Design review of an antibody Fv against an Impact N-terminal domain-containing protein

The starting design is a 237-residue antibody Fv that sits on its target mainly through the CDR3 loops of its heavy chain (HC) and light chain (LC). The target is an Impact N-terminal domain-containing protein from Candidatus Kaiserbacteria, and the sequence used may be one domain of it. Nothing here has been measured: structures and effects on binding alike are model predictions.

Target sequence: MLEDRGSRYAVTIAHVAGKEDLLHVLSKLQSDDYFKTADHNSWAMIVVHDGVRYEFSNDDGETGAGKVILREMQKADITNAVSVVTRHFGGIKLERDRYAHIQTATRGALQKAREHHAE

Starting design: VH: QVQLVQSGGGVVQPRRSLRLSCAASGFTFSKHDMHWVRQAPGKGLEWVAVIPYKGGRTYYADSVKGRFTVSRDNSKNTLYLQMNSLRAEDTSVYYCARLGSLVTASGSEVNVIDTWGQGTLVTVSS VL: QPVLTQPPSASGSPGQRVTISCSGSSSNIELININWYQQLPGTAPKLLIYSDDNRPSGVPDRFSGSKSGTSASLAISGLQSEDEAVYYCAAADPVDEGPWVFGGGTKLTVL

The predicted pose of the binder on its target:
Amino acid sequence: MLEDRGSRYAVTIAHVAGKEDLLHVLSKLQSDDYFKTADHNSWAMIVVHDGVRYEFSNDDGETGAGKVILREMQKADITNAVSVVTRHFGGIKLERDRYAHIQTATRGALQKAREHHAE
Amino acid sequence: QVQLVQSGGGVVQPRRSLRLSCAASGFTFSKHDMHWVRQAPGKGLEWVAVIPYKGGRTYYADSVKGRFTVSRDNSKNTLYLQMNSLRAEDTSVYYCARLGSLVTASGSEVNVIDTWGQGTLVTVSS
Amino acid sequence: QPVLTQPPSASGSPGQRVTISCSGSSSNIELININWYQQLPGTAPKLLIYSDDNRPSGVPDRFSGSKSGTSASLAISGLQSEDEAVYYCAAADPVDEGPWVFGGGTKLTVL
Repeated sequence: MLEDRGSRYAVTIAHVAGKEDLLHVLSKLQSDDYFKTADHNSWAMIVVHDGVRYEFSNDDGETGAGKVILREMQKADITNAVSVVTRHFGGIKLERDRYAHIQTATRGALQKAREHHAE
Repeated sequence: QVQLVQSGGGVVQPRRSLRLSCAASGFTFSKHDMHWVRQAPGKGLEWVAVIPYKGGRTYYADSVKGRFTVSRDNSKNTLYLQMNSLRAEDTSVYYCARLGSLVTASGSEVNVIDTWGQGTLVTVSS
Repeated sequence: QPVLTQPPSASGSPGQRVTISCSGSSSNIELININWYQQLPGTAPKLLIYSDDNRPSGVPDRFSGSKSGTSASLAISGLQSEDEAVYYCAAADPVDEGPWVFGGGTKLTVL
């Protein structure tokens, strides 16, 4: 979890084989008050199906966040996974480094996921 | 049909105040961040302010910080810009704009300013 | 923070293809969604291209966008007199929350 001046970032990484698994993951997160009350739950997903690579993302109101998360997943060579970056505003100005915070949180969580054999 | 209809402009003397309104229809106003963008005569577009839909923090361009206040009334589907201590350099057409959610060709969902009001001229003149 | 730089003007004859460039600073424009707006004389801006190369419903396919490195481009094929307008590239600021950055605009003249 990355925290900058009262904003908190959490990253959830789950295995997915397609959009049905994605919808299940997102629905499960929305049942939890932490994710339900967040300001944003931005995400990116990479799925390889029958040798074809599909890449999707969703900003969820954090403009540009989906592309940042997706880029980190591409650099880590992670497939058949969704990375959800959850943000709560802390009420103090966070004018700097917002994409950098998303990059750092996503990168750290992807490293942890590899260490737990999420592949 | 998504629509943003603006009102409240006019000619005003320096150091006076003016409030702009932007009435929204055709979409769920309470689920969209709203922006103000202005354009001085013969000049380009300048971002002014944003108000998030979830009641998060408002943000302002440095040129208007402390003088302008953005607000919204979700029960009336209306966005406001309160402009105090007006200066000659504030003379512009003011646009309200919606942060929309659009789907890309790959199926991704992105946020982008996708809808603009018709614009309201504010002239600050002695 | 990106500064989006556009040529101040461009021109072409009906039927020709024109391109309008949008250059960012050397950092992070690859990670930024570049959008394009058309502003016809006396009217509000209209979204023309979003997320680098996507067209919203109702925009003709003769308008296309691309991005490579630190530069984005808007291309207009089959140029028509009604395309005479000012074109802006734009992006959300990747560092500061809230701001949107607009290029200076390119005035396209159809000869």

Numbering runs sequentially along each chain and follows no antibody scheme. Binder residues carry HC or LC, and all others belong to the target.

CDR-H3 lies along a target strand and the loop after it. HC S108, HC E109 and HC N111 make hydrogen bonds, many involving backbone, along the stretch from target S57 to G61. From CDR-H2, HC K54 reaches the backbone of target A38 and D39. CDR-L3 rests against target T63, F89, R96, R98 and Y99, and LC E97 forms a salt bridge with target R87. In CDR-L2, LC D52 pairs with K67 on a target helix. Each mutant is built on the best design so far, the incumbent, and compared with it.

Mutant 1. In simulations of the complex, LC D96G is predicted to bind about as favorably as the incumbent. This CDR-L3 aspartate only grazes target R98, and the glycine has no lasting contact with the target. An acid near an arginine can look useful, but this one forms no steady salt bridge, which probably explains why so little changes. The mutation is not kept.

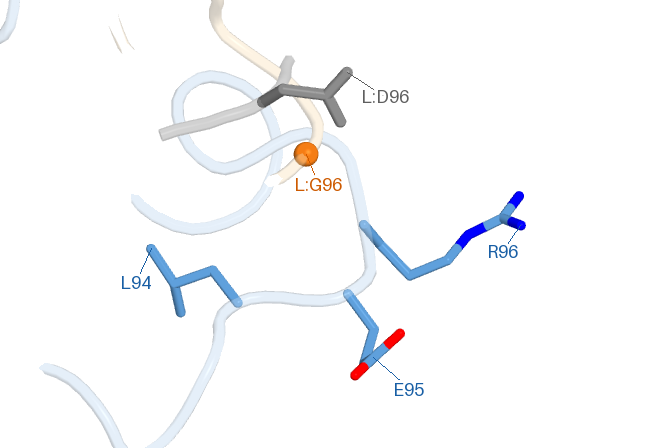
LC D96G beside target L94, E95 and R96, with the old side chain in gray, the new residue in orange and target residues in blue. In every panel, a dashed line is a polar contact in that particular model; the discussion ignores those that don't recur across predictions.

Mutant 2. The thing to know about LC E97M is that it is predicted to weaken the interaction. The CDR-L3 glutamate forms a salt bridge with target R87 and lies against F89 and R98, though it also sits near the like charge of target E62. Methionine rests on R87 and F89 but cannot form an ion pair. The salt bridge seems to be worth more than any relief from repulsion, and LC E97 stays.

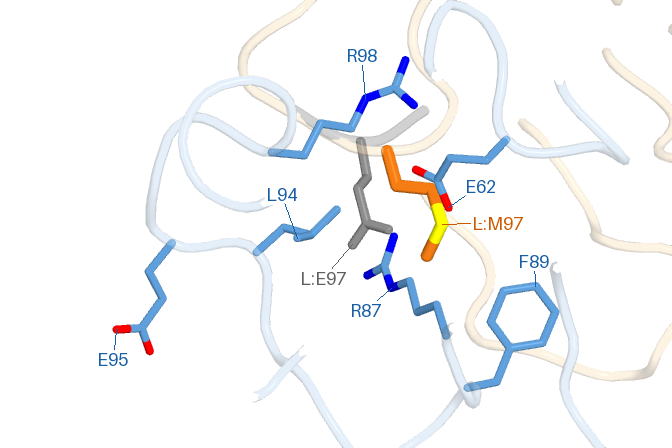
LC E97M among target E62, R87, F89 and R98.

Mutant 3. For HC N111F, the computed verdict is strongly detrimental. The CDR-H3 asparagine fits against D59, G61 and T63 in the target loop, bonding to D59 through its backbone and to the G61 backbone through its side chain. With phenylalanine, the model cannot place the binder reliably. A bulky ring with no hydrogen-bonding groups probably suits this close, polar site poorly. The mutation is dropped.

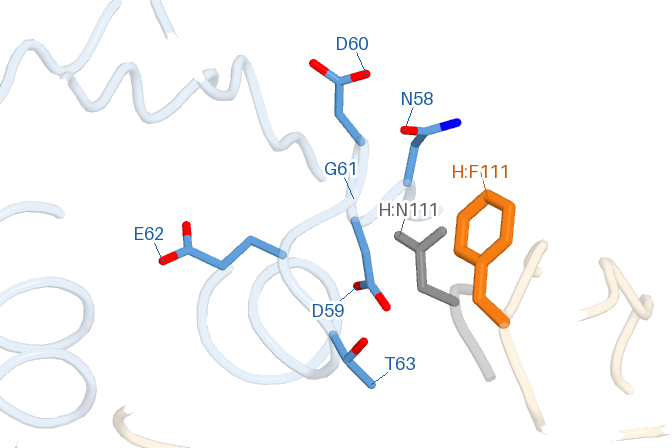
HC N111F beside the target segment from N58 to T63.

Mutant 4. Simulated with the target, HC R57V is expected to bind about as well as the incumbent. The CDR-H2 arginine has no persistent partner on the target. Valine picks up a contact with target G91, while nearby HC K54 loses its hydrogen bond to the backbone of target D39. These changes may offset each other, or both may be minor. The starting design remains the incumbent.

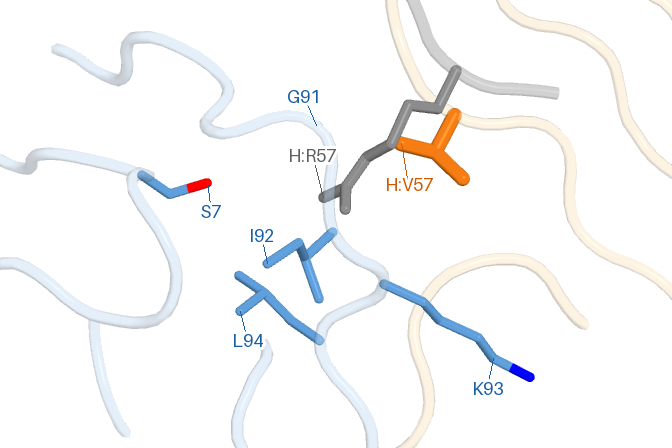
HC R57V near target S7, G91, I92, K93 and L94.

Mutant 5. The main point about LC E97R is that it greatly weakens the predicted interaction. The mutation reverses the charge that pairs with target R87, and no dependable binding geometry emerges. Arginine might in principle complement target E62, but it would also face R87 and R98. Together with the methionine result, this suggests that the site prefers an acid, with a neutral residue worse and a basic one worse still. LC E97 stays.

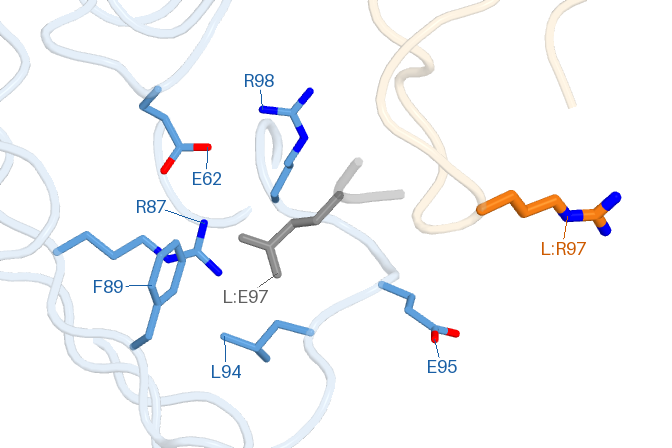
LC E97R laid onto the incumbent's pose, with target E62, R87, F89 and R98.

Mutant 6. The model judges HC S106L/LC D93I strongly detrimental. In the incumbent, HC S106 in CDR-H3 brushes target E55 and F56, and LC D93 in CDR-L3 bonds through its backbone to target R98. The mutant has no trustworthy pose from which to read new contacts. Either hydrophobic replacement could crowd the interface or reshape its loop, and the effect cannot be assigned to one of them. Neither is kept.

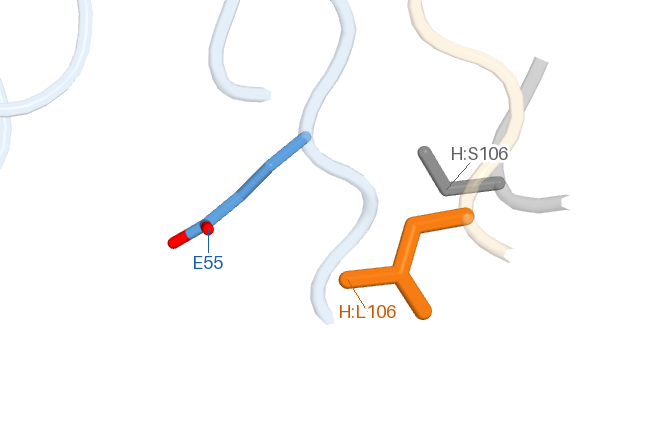
HC S106L beside target E55.

Mutant 7. In simulations, HC L99R is predicted to bind far less favorably than the incumbent. The leucine, at the base of CDR-H3, makes only glancing contact with target T63, yet arginine leaves the binder's placement uncertain. Losing so light a contact hardly explains the result. One possibility is that a long, charged side chain is hard to accommodate here and disturbs the loop. The mutation is dropped.

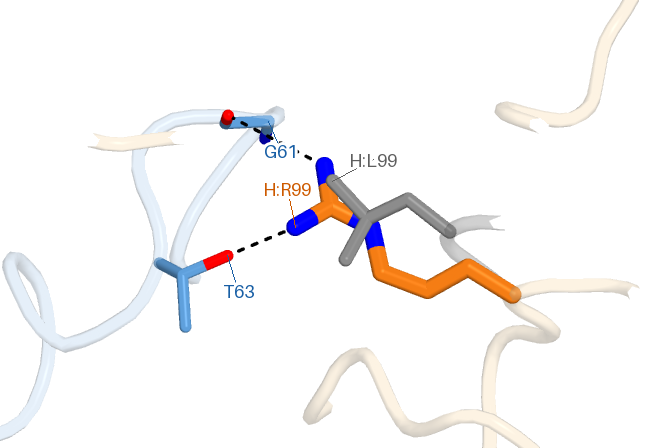
HC L99R near target G61 and T63.

Mutant 8. The thing to know about HC L99F is that it is predicted to strengthen the interaction. Where leucine skims target T63, phenylalanine settles against target G61. Glycine leaves its backbone accessible to a flat ring, so the position may reward neutral, aromatic bulk, which arginine does not supply. Elsewhere, the LC S51 backbone gains a hydrogen bond to target K67 as LC N33 loses its own, and framework residue LC K67 no longer sits close to that like charge. HC K54 also loses its bond to the target A38 backbone. Some of the benefit may therefore be indirect. HC L99F is carried forward in the new incumbent.

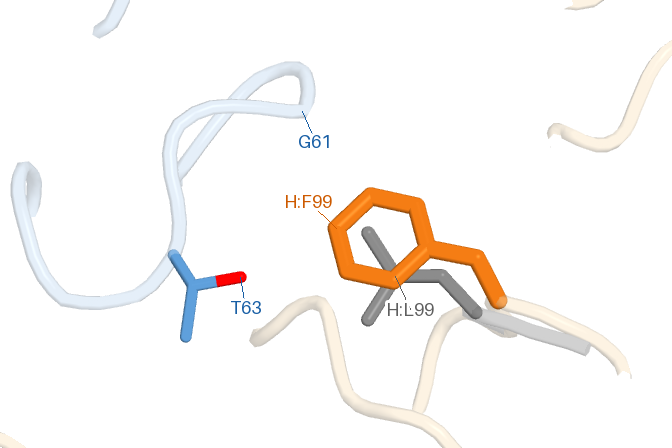
HC L99F near target G61 and T63.

Mutant 9. The computed verdict on HC K54M is strongly detrimental. In this incumbent the CDR-H2 lysine touches target A38 and D39 only lightly, but with methionine the model finds no convincing way to seat the binder. The contacts do not account for so large an effect. Methionine keeps much of the length and removes the charge, so attraction to target D39 may matter. HC K54 stays.

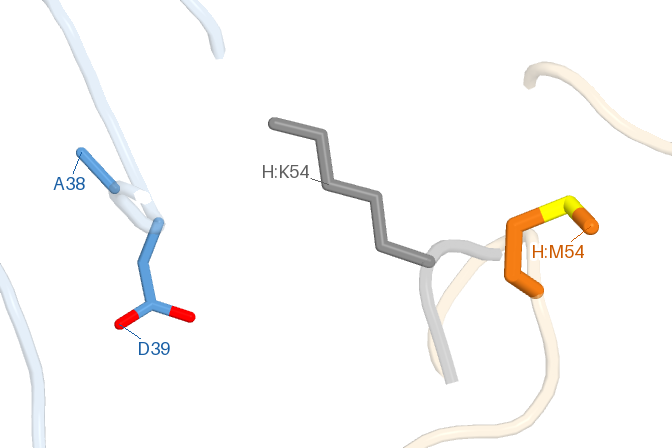
HC K54M laid onto the incumbent's pose, with target A38 and D39.

Mutant 10. Modelled in the complex, HC S108R is expected to bind far less favorably than the incumbent. The CDR-H3 serine sits against target S57 and hydrogen-bonds to both its side chain and its backbone. The arginine mutant yields no reliable arrangement of the complex. A short hydroxyl side chain suits such a close approach to a strand, and arginine is probably too long to preserve it. The mutation is not kept.

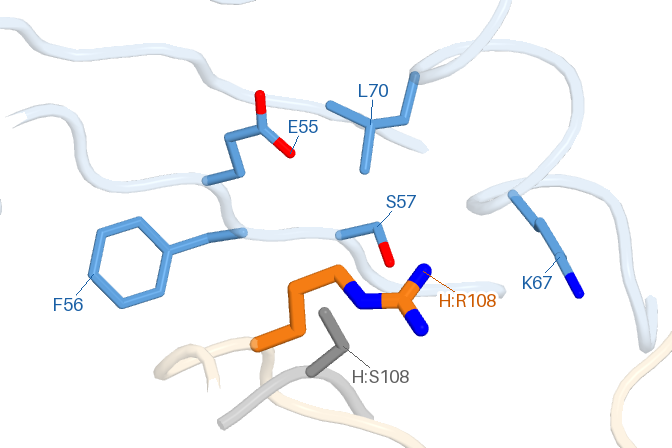
HC S108R with target E55, F56, S57, K67 and L70.

Mutant 11. What matters about HC E109N/LC V95K is that it strengthens the predicted interaction. HC N109 keeps the glutamate's backbone pairing with target S57 and D59 and still lies against N58, although the hydrogen bond to N58 goes. Its neighbor HC V110 gains contact with target D59. In CDR-L3, LC V95 by now only grazes target R96, and the lysine is similarly loose beside target K93, L94 and E95. Removing an acid near target D59 and D60 may help, but neither mutation is tested alone, so the credit belongs to the pair. Both join the incumbent.

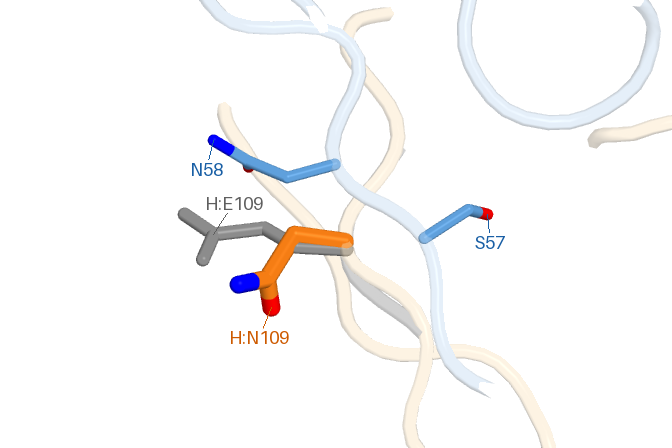
HC E109N beside target S57 and N58.

Mutant 12. For LC P94D, the model's verdict is beneficial. The CDR-L3 proline rests on target Y99 and shares a backbone hydrogen bond with target R98. Aspartate keeps both and adds packing against target D97, despite bringing like charges together. The added contact, or a backbone freed from the proline ring, may outweigh that repulsion, and neighboring R98 may soften it. LC P94D is carried forward.

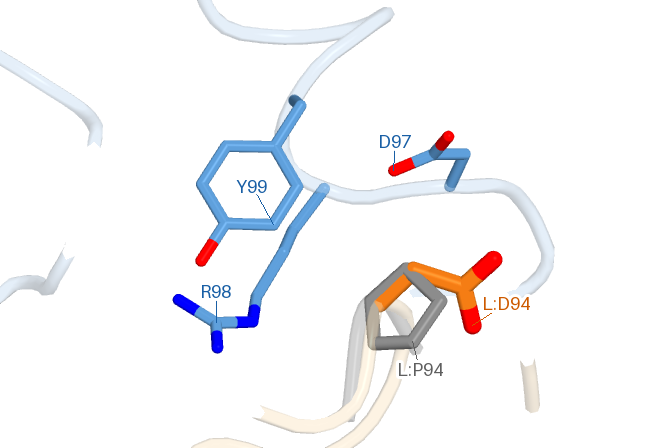
LC P94D against target D97, R98 and Y99.

Mutant 13. In simulations of the complex, LC D52Y is predicted to bind less favorably than the incumbent. The CDR-L2 aspartate forms a salt bridge with target K67, which tyrosine scarcely contacts. LC S51 also loses its hydrogen bonds to that lysine, and LC L31 trades contact with target Q103 for target V68. The acid appears to organize a small polar network that an aromatic ring cannot sustain. LC D52 stays.

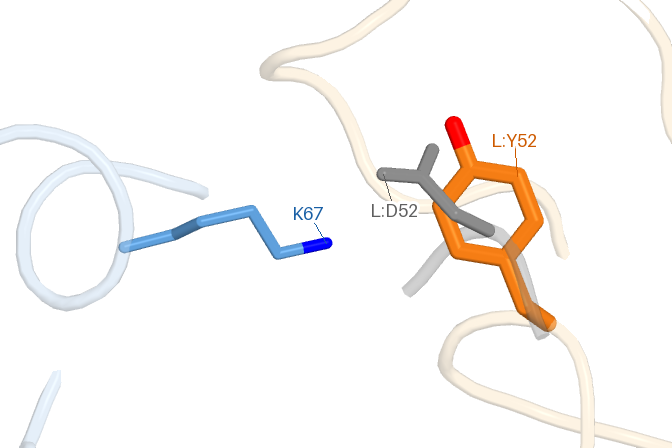
LC D52Y beside target K67.

Mutant 14. The thing to know about HC S108D/LC D94G is that it is predicted to weaken the interaction greatly. HC D108 retains the serine's hydrogen bonds to target S57 but loses the packing there. LC G94 keeps the backbone bond to target R98 and gives up contact with D97 and Y99. Farther away, HC K54 loses its bond to target D39. Target K67 exchanges its bond with the LC S51 backbone for one with LC N33 and again lies near LC K67. Lost packing and an added acid near an acidic target surface are plausible causes, but the mutations cannot be separated. Neither is kept.

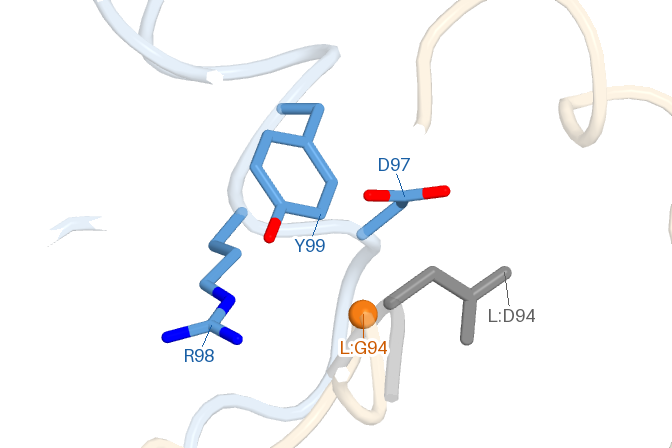
LC D94G beside target D97, R98 and Y99.

The best design overall is mutant 12, which carries HC L99F/E109N and LC P94D/V95K. It is predicted to bind far more favorably than the starting design, and its interface is modelled with confidence.

Final design: VH: QVQLVQSGGGVVQPRRSLRLSCAASGFTFSKHDMHWVRQAPGKGLEWVAVIPYKGGRTYYADSVKGRFTVSRDNSKNTLYLQMNSLRAEDTSVYYCARFGSLVTASGSNVNVIDTWGQGTLVTVSS VL: QPVLTQPPSASGSPGQRVTISCSGSSSNIELININWYQQLPGTAPKLLIYSDDNRPSGVPDRFSGSKSGTSASLAISGLQSEDEAVYYCAAADDKDEGPWVFGGGTKLTVL

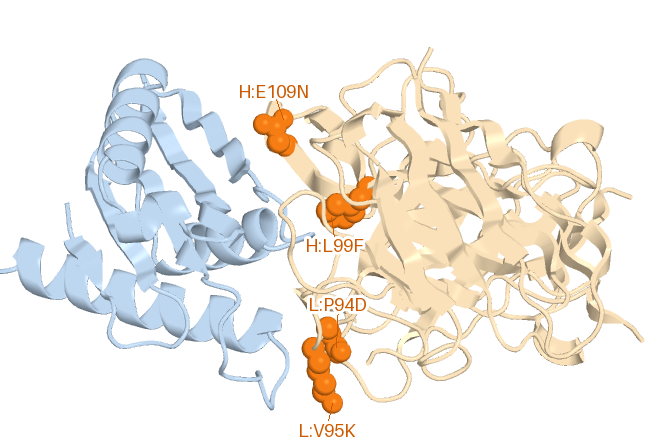
The whole final complex, with the target in pale blue, the binder in pale orange and the side chains that differ from the start as orange spheres.

Against this target, the predictions favor a CDR-H3 that follows the stretch from target S57 to T63 closely. That means compact polar side chains at HC S108 and HC N111, backbone pairing through HC N109, and an aromatic ring at HC F99 against target G61. Around this core they favor acids facing the target's basic residues, with LC E97 at target R87 and LC D52 at target K67, and they favor keeping the lysine HC K54 near target D39. Beside target D97, R98 and Y99, LC D94 is preferred to proline despite the nearby like charge. HC N109 and LC K95 are supported only as a pair.

The predictions argue against arginine at HC 99 or HC 108, phenylalanine at HC 111, methionine at HC 54, and giving up either salt bridge. They also disfavor HC S106L/LC D93I and HC S108D/LC D94G as combinations. LC 96 and HC 57 tolerate the single replacements tried, but light contact alone does not mark a position as free to change, since HC 54 and HC 99 both look marginal and both strongly affect predicted binding.